# Pairing a minibinder with the strand of a CRM domain

On this CRM domain-containing protein from Methylococcaceae, our minibinder covers an exposed strand, the loop that follows it and a neighboring helix. The binder lays its third strand alongside the target's and rests its own helix on nearby hydrophobic side chains. All structures and outcomes here come from prediction, and none from experiment.

Target sequence: MTPQLKKALRAKAHALKPVIITGQAGLTEAVLAEIDNALNHHELIKVRLRNDDREQRQEMGRELCEQLKADLVQSLGQIVTLYRKNPERPKAAKPPARSRPAARKPSQRRREGTT

Starting binder: MSEEEFIDLGLYLYEKYILPKRSDKGRRYEAYYVERDGRTYEFEFKANAKNPDDYYIIGQEIEQ

Modelled complex:
């Protein structure tokens, strides 16, 4: 990845990008499959790693990049920003590959917290 | 909203609405929508009924 591309991606990552928040079991097979799917869909995503040990989080980020063939754009606190170009990525928004309760109405179950 | 607030909201929703129901029926895929400041955010939850630590949340802003 060129330095210019990396700088551009860090600037784009300042905006709110899709984020995957992991549980305490960490990078299970299910989590890795979802990160892979998210990279195919969005190319630039964030993953929140639930680990208070900075060195372990850095290792998890490195493993993500190795296993998913993704680039690490930045690591800030518990959040790593990953990038993987997908030349076949559709331009139009598409639902995720997995099934989801699409008919689940937006109960907005708790309202919006306004400020 | 800030990224920290966004992540905290996802975790709150999981803890309040997903985690208590997980042992019941394996409700693994649920989506919640939040509207704030004219923006719509989607949180999708995947939970493992057998291991409460094995879960993930997908949060994103959706258009419109």
């Amino acid at each position: 990845m060129t330095p210019q591309l990396k700088k551009a991606l860090r600037a784009k990552a300042h905006a709110l990008k899709p984020v995957i928040i992991t549980g305490q079991a960490g990078l299970t097979e299910a989590v890795l499959a979802e990160i892979d799917n998210a990279l195919n869909h969005h190319e630039l995503i964030k993953v929140r790693l639930r680990n208070d040990d900075r060195e372990q989080r850095q290792e998890m980020g490195r493993e993500l990049c190795e296993q998913l063939k993704a680039d690490l754009v930045q690591s800030l606190g518990q959040i790593v920003t990953l990038y993987r170009k997908n030349p076949e990525r559709p331009k139009a928004a598409k639902p995720p590959a997995r099934s989801r309760p699409a008919a689940r109405k937006p109960s907005q179950r708790r309202r919006e917290g306004t400020t | 909203m800030s990224e920290e607030e966004f992540i905290d909201l996802g975790l709150y929703l999981y803890e309040k609405y997903i985690l208590p129901k997980r042992s019941d029926k394996g409700r693994r895929y649920e989506a919640y929508y939040v509207e704030r400041d004219g923006r719509t955010y989607e949180f999708e939850f995947k939970a493992n009924a057998k291991n409460p630590d094995d879960y993930y949340i997908i949060g994103q802003e959706i258009e419109q």

Each step mutates the incumbent, the best binder so far, and is judged against it.

## E42S

Does E42S improve predicted binding, or is it a liability? Neither; it's neutral. E42, on the binder's second strand, only grazes target R100, and serine makes no lasting contact. There seems little to lose here.

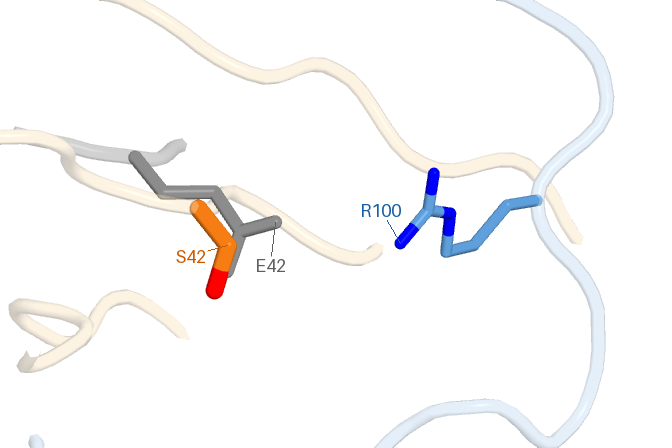
E42S near target R100, with the old side chain gray, the new one orange and target residues blue. Throughout, dashed lines are the polar contacts of just the one model drawn; some don't hold up in repeat predictions, and the text doesn't count them.

## Y33W and G59R

Is the Y33W, G59R variant expected to keep, gain or lose binding? It is likely to lose a great deal, and yields no reliable pose. Binder Y33 hardly reaches the target, while G59 pairs its backbone with target V19. Arginine may crowd that pairing, though the tryptophan could also contribute.

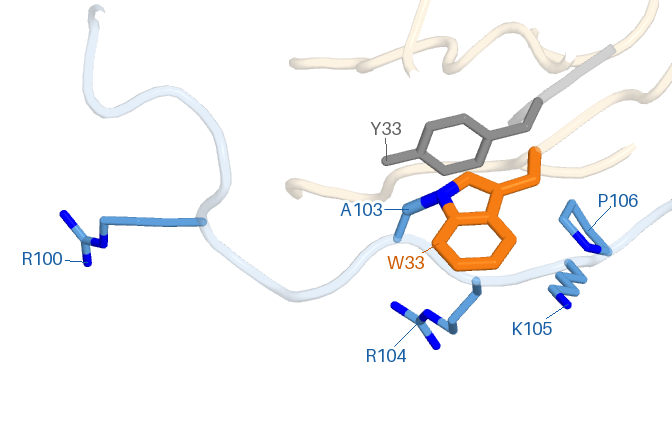
Y33W with target R100, R104 and P106.

## E3R and D53N

Would swapping in E3R and D53N improve our hit? No, the prediction is a setback. E3, on the binder's helix, forms a salt bridge with target K46. Arginine reaches the backbone of target A13 but puts positive charge beside that lysine. In the binder's loop, N53 gives up the aspartate's contacts with target Q24 and A25. Either change could be responsible.

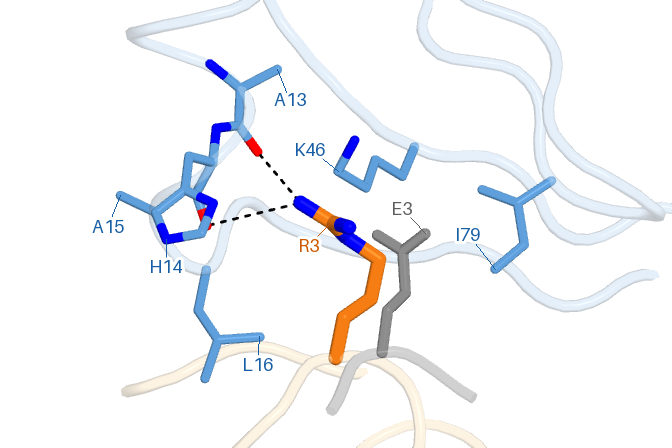
E3R with target A13, K46 and I79.

## E44Q

Does E44Q help or hurt modelled binding? Neither. Glutamine on the binder's second strand drops the salt bridges to target R98 and R100. These arginines lie in a probably flexible tail, which may explain why pairing with them counts for little.

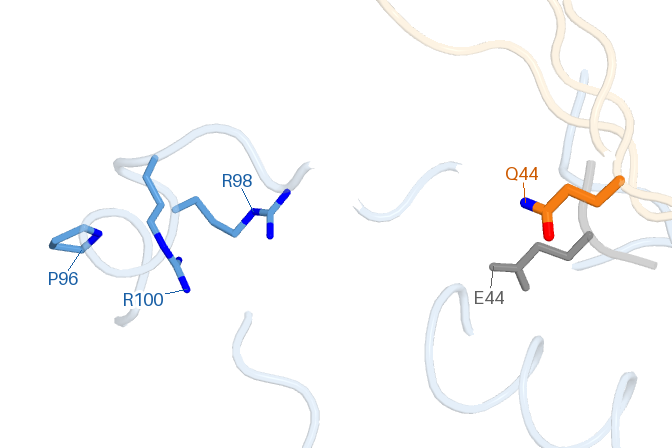
E44Q with target P96, R98 and R100.

## E35R and I57W

What is the binding forecast for E35R with I57W? A large loss. Binder position 35 has almost no target contact either way. On the third strand, W57 keeps isoleucine's backbone pairing and packing with target I21, but binder I7 loses target V19, I21 and I79. The bulky ring plausibly pushes the binder's helix away, although it is not tested alone.

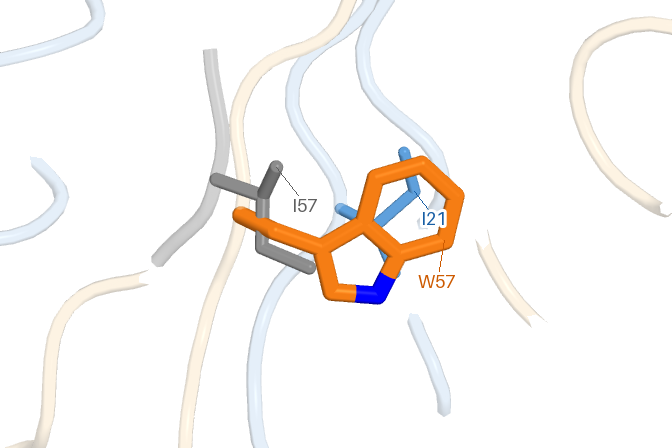
I57W with target I21.

## E30Y and D54N

Would E30Y with D54N make a better hit? No, it is a major predicted setback, with no dependable pose. Binder E30 merely brushes target R104, whereas D54, in the loop, packs against target T28 and hydrogen-bonds to it. Neutralizing the aspartate may unsettle the loop, but the tyrosine's effect cannot be separated out.

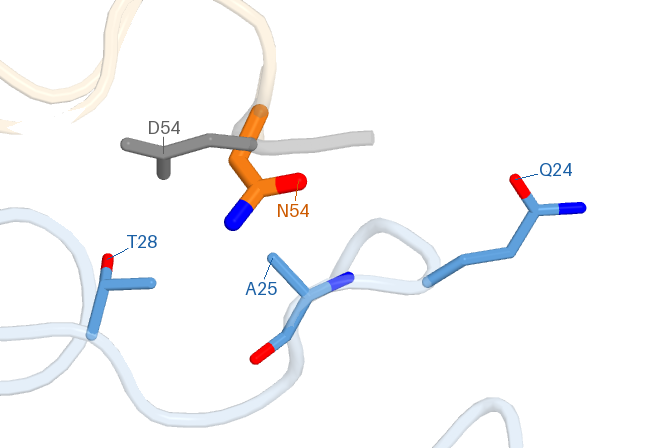
D54N with target Q24, A25 and T28, the variant laid onto the earlier design's pose.

## Y32R

Is Y32R an asset or a liability? It improves predicted binding and becomes the incumbent. Neither residue at this first-strand position holds a steady target contact, so the benefit looks indirect. The pose shifts: binder K46 forms a salt bridge with target E34 and binder L11 meets target R50, while binder D53 lets go of target Q24 and A25.

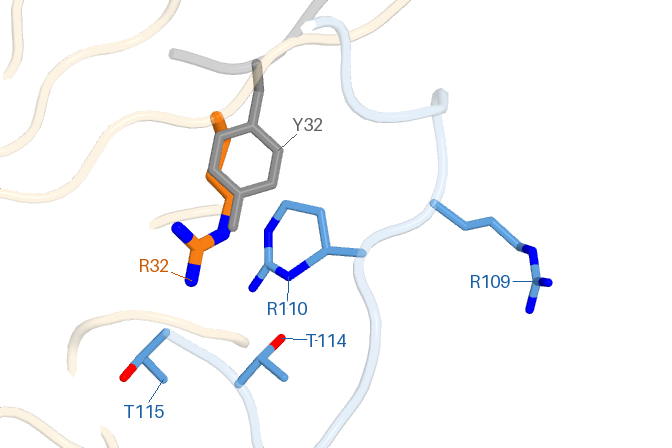
Y32R with target R109, R110, T114 and T115.

## Q60M

Should we expect Q60M to keep, gain or lose binding? It is likely to lose some. On the binder's third strand, methionine still packs against target P18 but lacks glutamine's hydrogen bonds to target H42 and K94. Binder K46 also loses its salt bridge. This spot appears to prefer a polar tip.

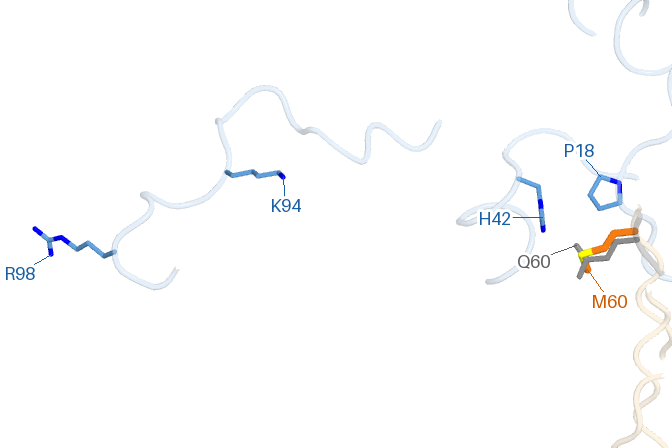
Q60M with target P18, H42 and K94.

## A31T

Would A31T improve on the incumbent? No, it is a computed setback. Alanine on the binder's first strand has no stable contact, and threonine only skims target R104 and Q108. The pose moves and binder K46 parts from target E34, but nothing local explains why.

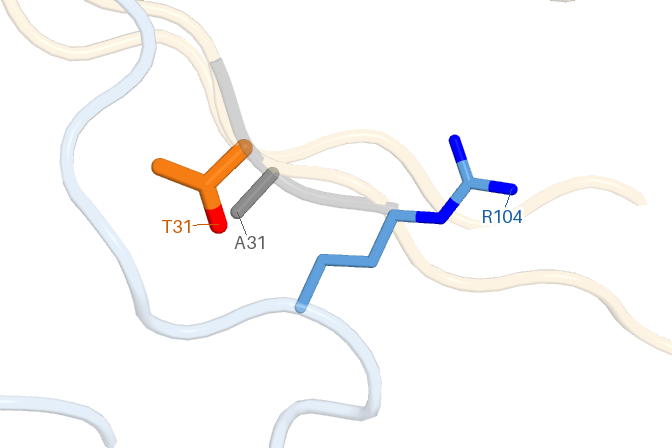
A31T with target R104.

## Y56V

Does Y56V strengthen or weaken predicted binding? Neither. Y56, on the binder's third strand, lies across target T22, A30, V31 and E34. Valine keeps V31 and E34, and binder D53 regains target Q24. In this background the smaller footprint seems sufficient, and the incumbent stays.

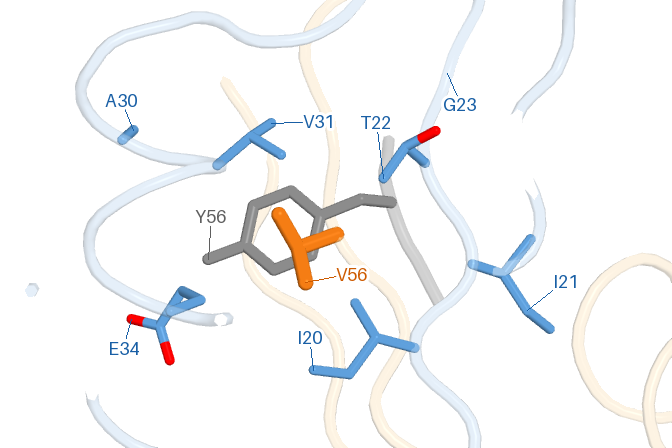
Y56V with target T22, A30, V31 and E34.

## D54S

How is binding expected to fare with D54S? Far worse, with no trustworthy pose. In the incumbent, D54 packs against target G23 and Q24 and hydrogen-bonds to the backbone of Q24 and A25. A carboxylate suits backbone NH groups, and this lone mutation, together with the earlier asparagine variant, suggests that a neutral polar group cannot replace it.

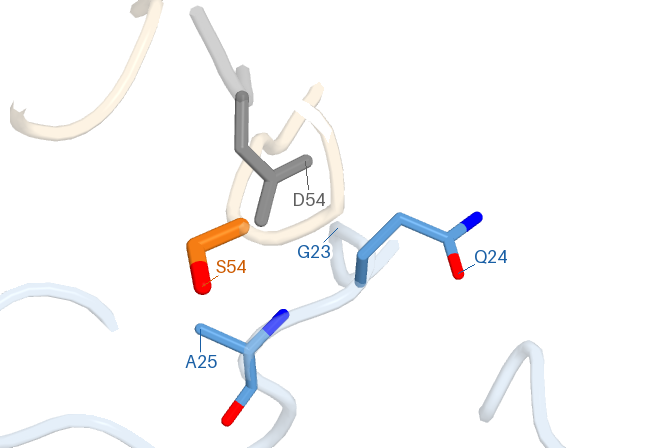
D54S with target G23, Q24 and A25, the variant laid onto the earlier design's pose.

## K46M and I58M

Would swapping in K46M and I58M improve our hit? Yes, a predicted improvement, and both join Y32R in the incumbent. On the binder's second strand, M46 trades the salt bridge with target E34 for packing on target A30. On the third, M58 keeps isoleucine's contacts with target I20 and E34 and adds P18. Flexible nonpolar chains may fit this surface better, though neither mutation can claim the credit alone.

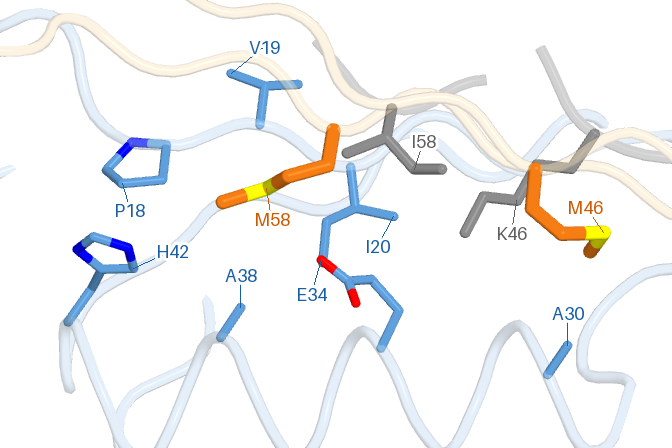
K46M and I58M with target P18, I20, A30 and E34.

## E44D and E61P

Do E44D and E61P help or hinder? They are a severe predicted liability. Binder E44 now sits near target E34, a like charge, and D44 instead makes a salt bridge with target R100, which looks favorable. Binder position 61 has no steady contact either way, but proline lacks a backbone NH and may distort the third strand. That is the likelier cause, though unproven.

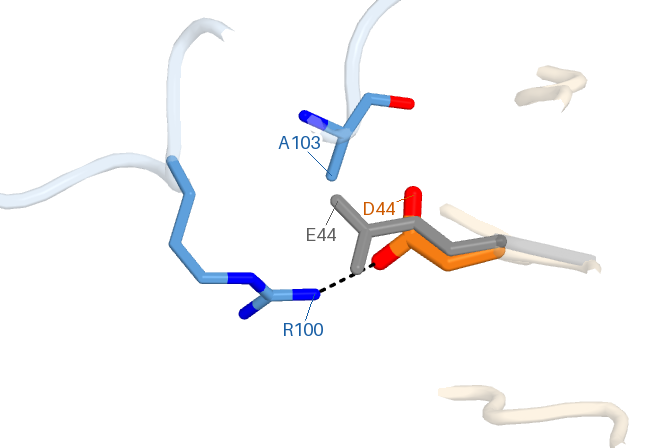
E44D with target R100 and A103, the old binder laid onto the new pose.

## Y55S and Q60M

Is Y55S with Q60M expected to keep, gain or lose binding? Likely to lose. In the binder's loop, serine retains the backbone bond to target G23 but not tyrosine's packing on target T22 and G23 or its hydrogen bond to R50. M60 forfeits the bond to target H42. Since Q60M was unfavorable alone, serine's share is uncertain.

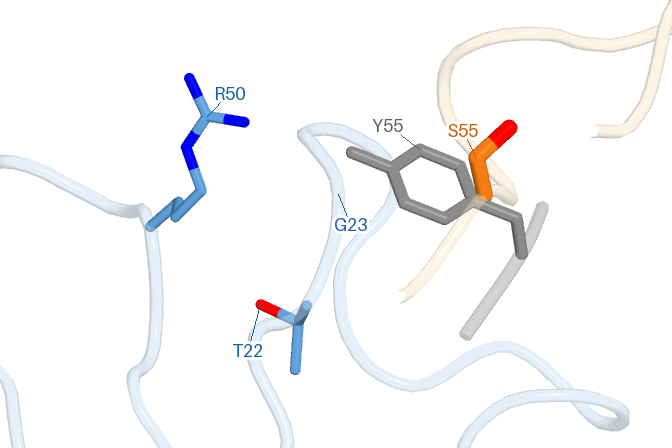
Y55S with target T22, G23 and R50.

## L13I and D53V

Would L13I with D53V be an upgrade? No, it is a steep predicted setback, and no convincing pose emerges. L13, in the binder's helix, has no regular target contact, while D53 again makes backbone bonds with target Q24 and A25. Both replacements branch close to the backbone, which could strain the helix, the loop or both.

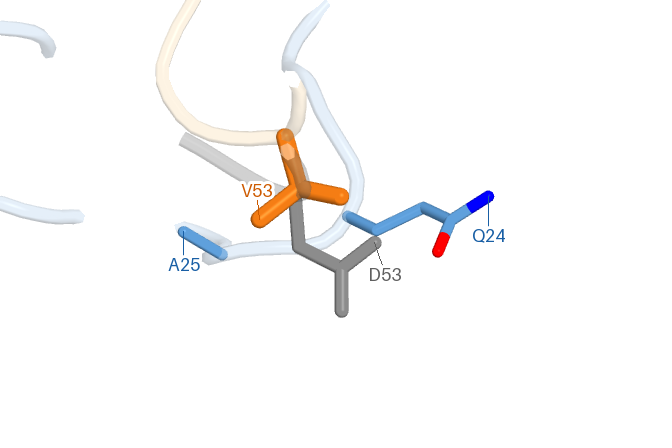
D53V with target Q24 and A25.

## Y56V with the methionines present

Does Y56V improve predicted binding in this background, or is it a liability? It's a large liability. Valine still touches target V31 and E34, but loses target A30 and a hydrogen bond to E34 that tyrosine was not making in the earlier comparison. Binder R27 and M46 leave target A30 too. The ring seems to matter more in this arrangement, so a neutral result need not transfer between backgrounds.

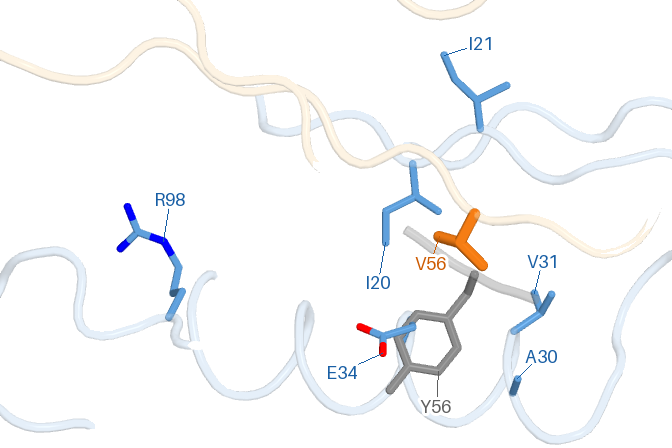
Y56V with target A30, V31 and E34.

## A31T with the methionines present

Is A31T now expected to keep, gain or lose binding? Likely to lose, as before. Binder A31 just grazes target P101, and threonine makes no persistent contact. The pose shifts, but the contacts leave the penalty unexplained.

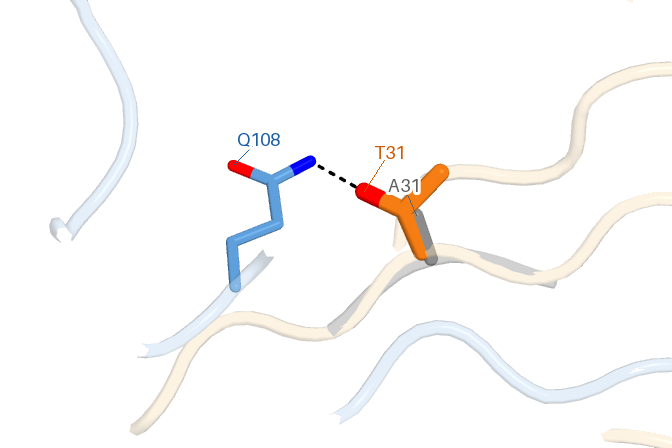
A31T with target Q108, the old binder laid onto the new pose.

## L11Q and E35Q

Would L11Q with E35Q improve our hit? No, it's a lateral move in the prediction. On the binder's helix, Q11 exchanges leucine's packing on target I21 for a hydrogen bond to target R50, perhaps an even trade. Binder position 35 stays without a steady partner. Neither mutation is kept.

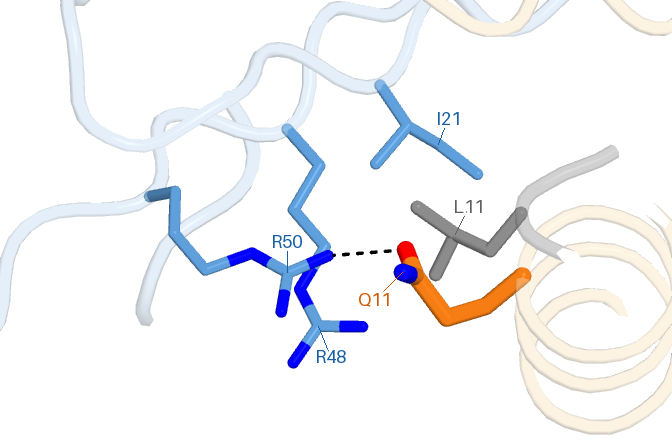
L11Q with target I21, R48 and R50.

## R27F

Is R27F good or bad for modelled binding? It's a liability. Both side chains pack on target A30 from the binder's first strand, but with phenylalanine the pose shifts. Binder Y56 loses target A30, and binder Y55 loses its hydrogen bond to target R50. The rigid ring may fit less comfortably than arginine's flexible chain.

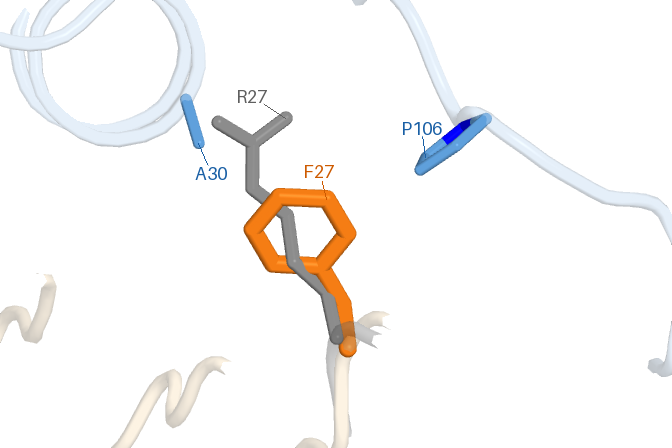
R27F with target A30 and P106, the old binder laid onto the new pose.

## What this target wants

The best design carries Y32R, K46M and I58M. It has a confidently modelled interface and is predicted to bind far better than the start.

Final binder: MSEEEFIDLGLYLYEKYILPKRSDKGRRYEARYVERDGRTYEFEFMANAKNPDDYYIMGQEIEQ

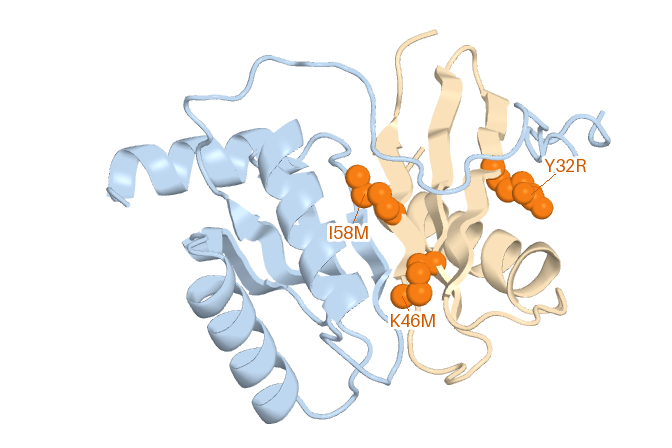
The final complex, with the target pale blue, the binder pale orange and side chains that differ from the start as orange spheres.

The predictions favor an intact strand pairing, with binder I57 and G59 bonded to target I21 and V19. Beside it, nonpolar binder F6 and I7 cover target L16, V19 and I21, and acidic E3 meets target K46. The binder's loop does best with aspartates at 53 and, most clearly, 54, facing target Q24, A25 and T28, and with Y55 reaching target R50.

Toward the target's helix, the favored combination is tyrosine at binder position 56, methionines at 46 and 58, arginine at 27 and a polar glutamine at 60 for target H42. Binder R32 and A31 are preferred for reasons their own contacts do not reveal, while positions 11, 35 and 42 appear tolerant.

The predictions argue against removing the charge at binder position 54 or shrinking Y56 once the methionines are present. Bulk at 57 or 59, proline at 61 and arginine at 3 also look risky, though each appears only alongside another mutation. Salt bridges to the target's basic tail seem to offer little.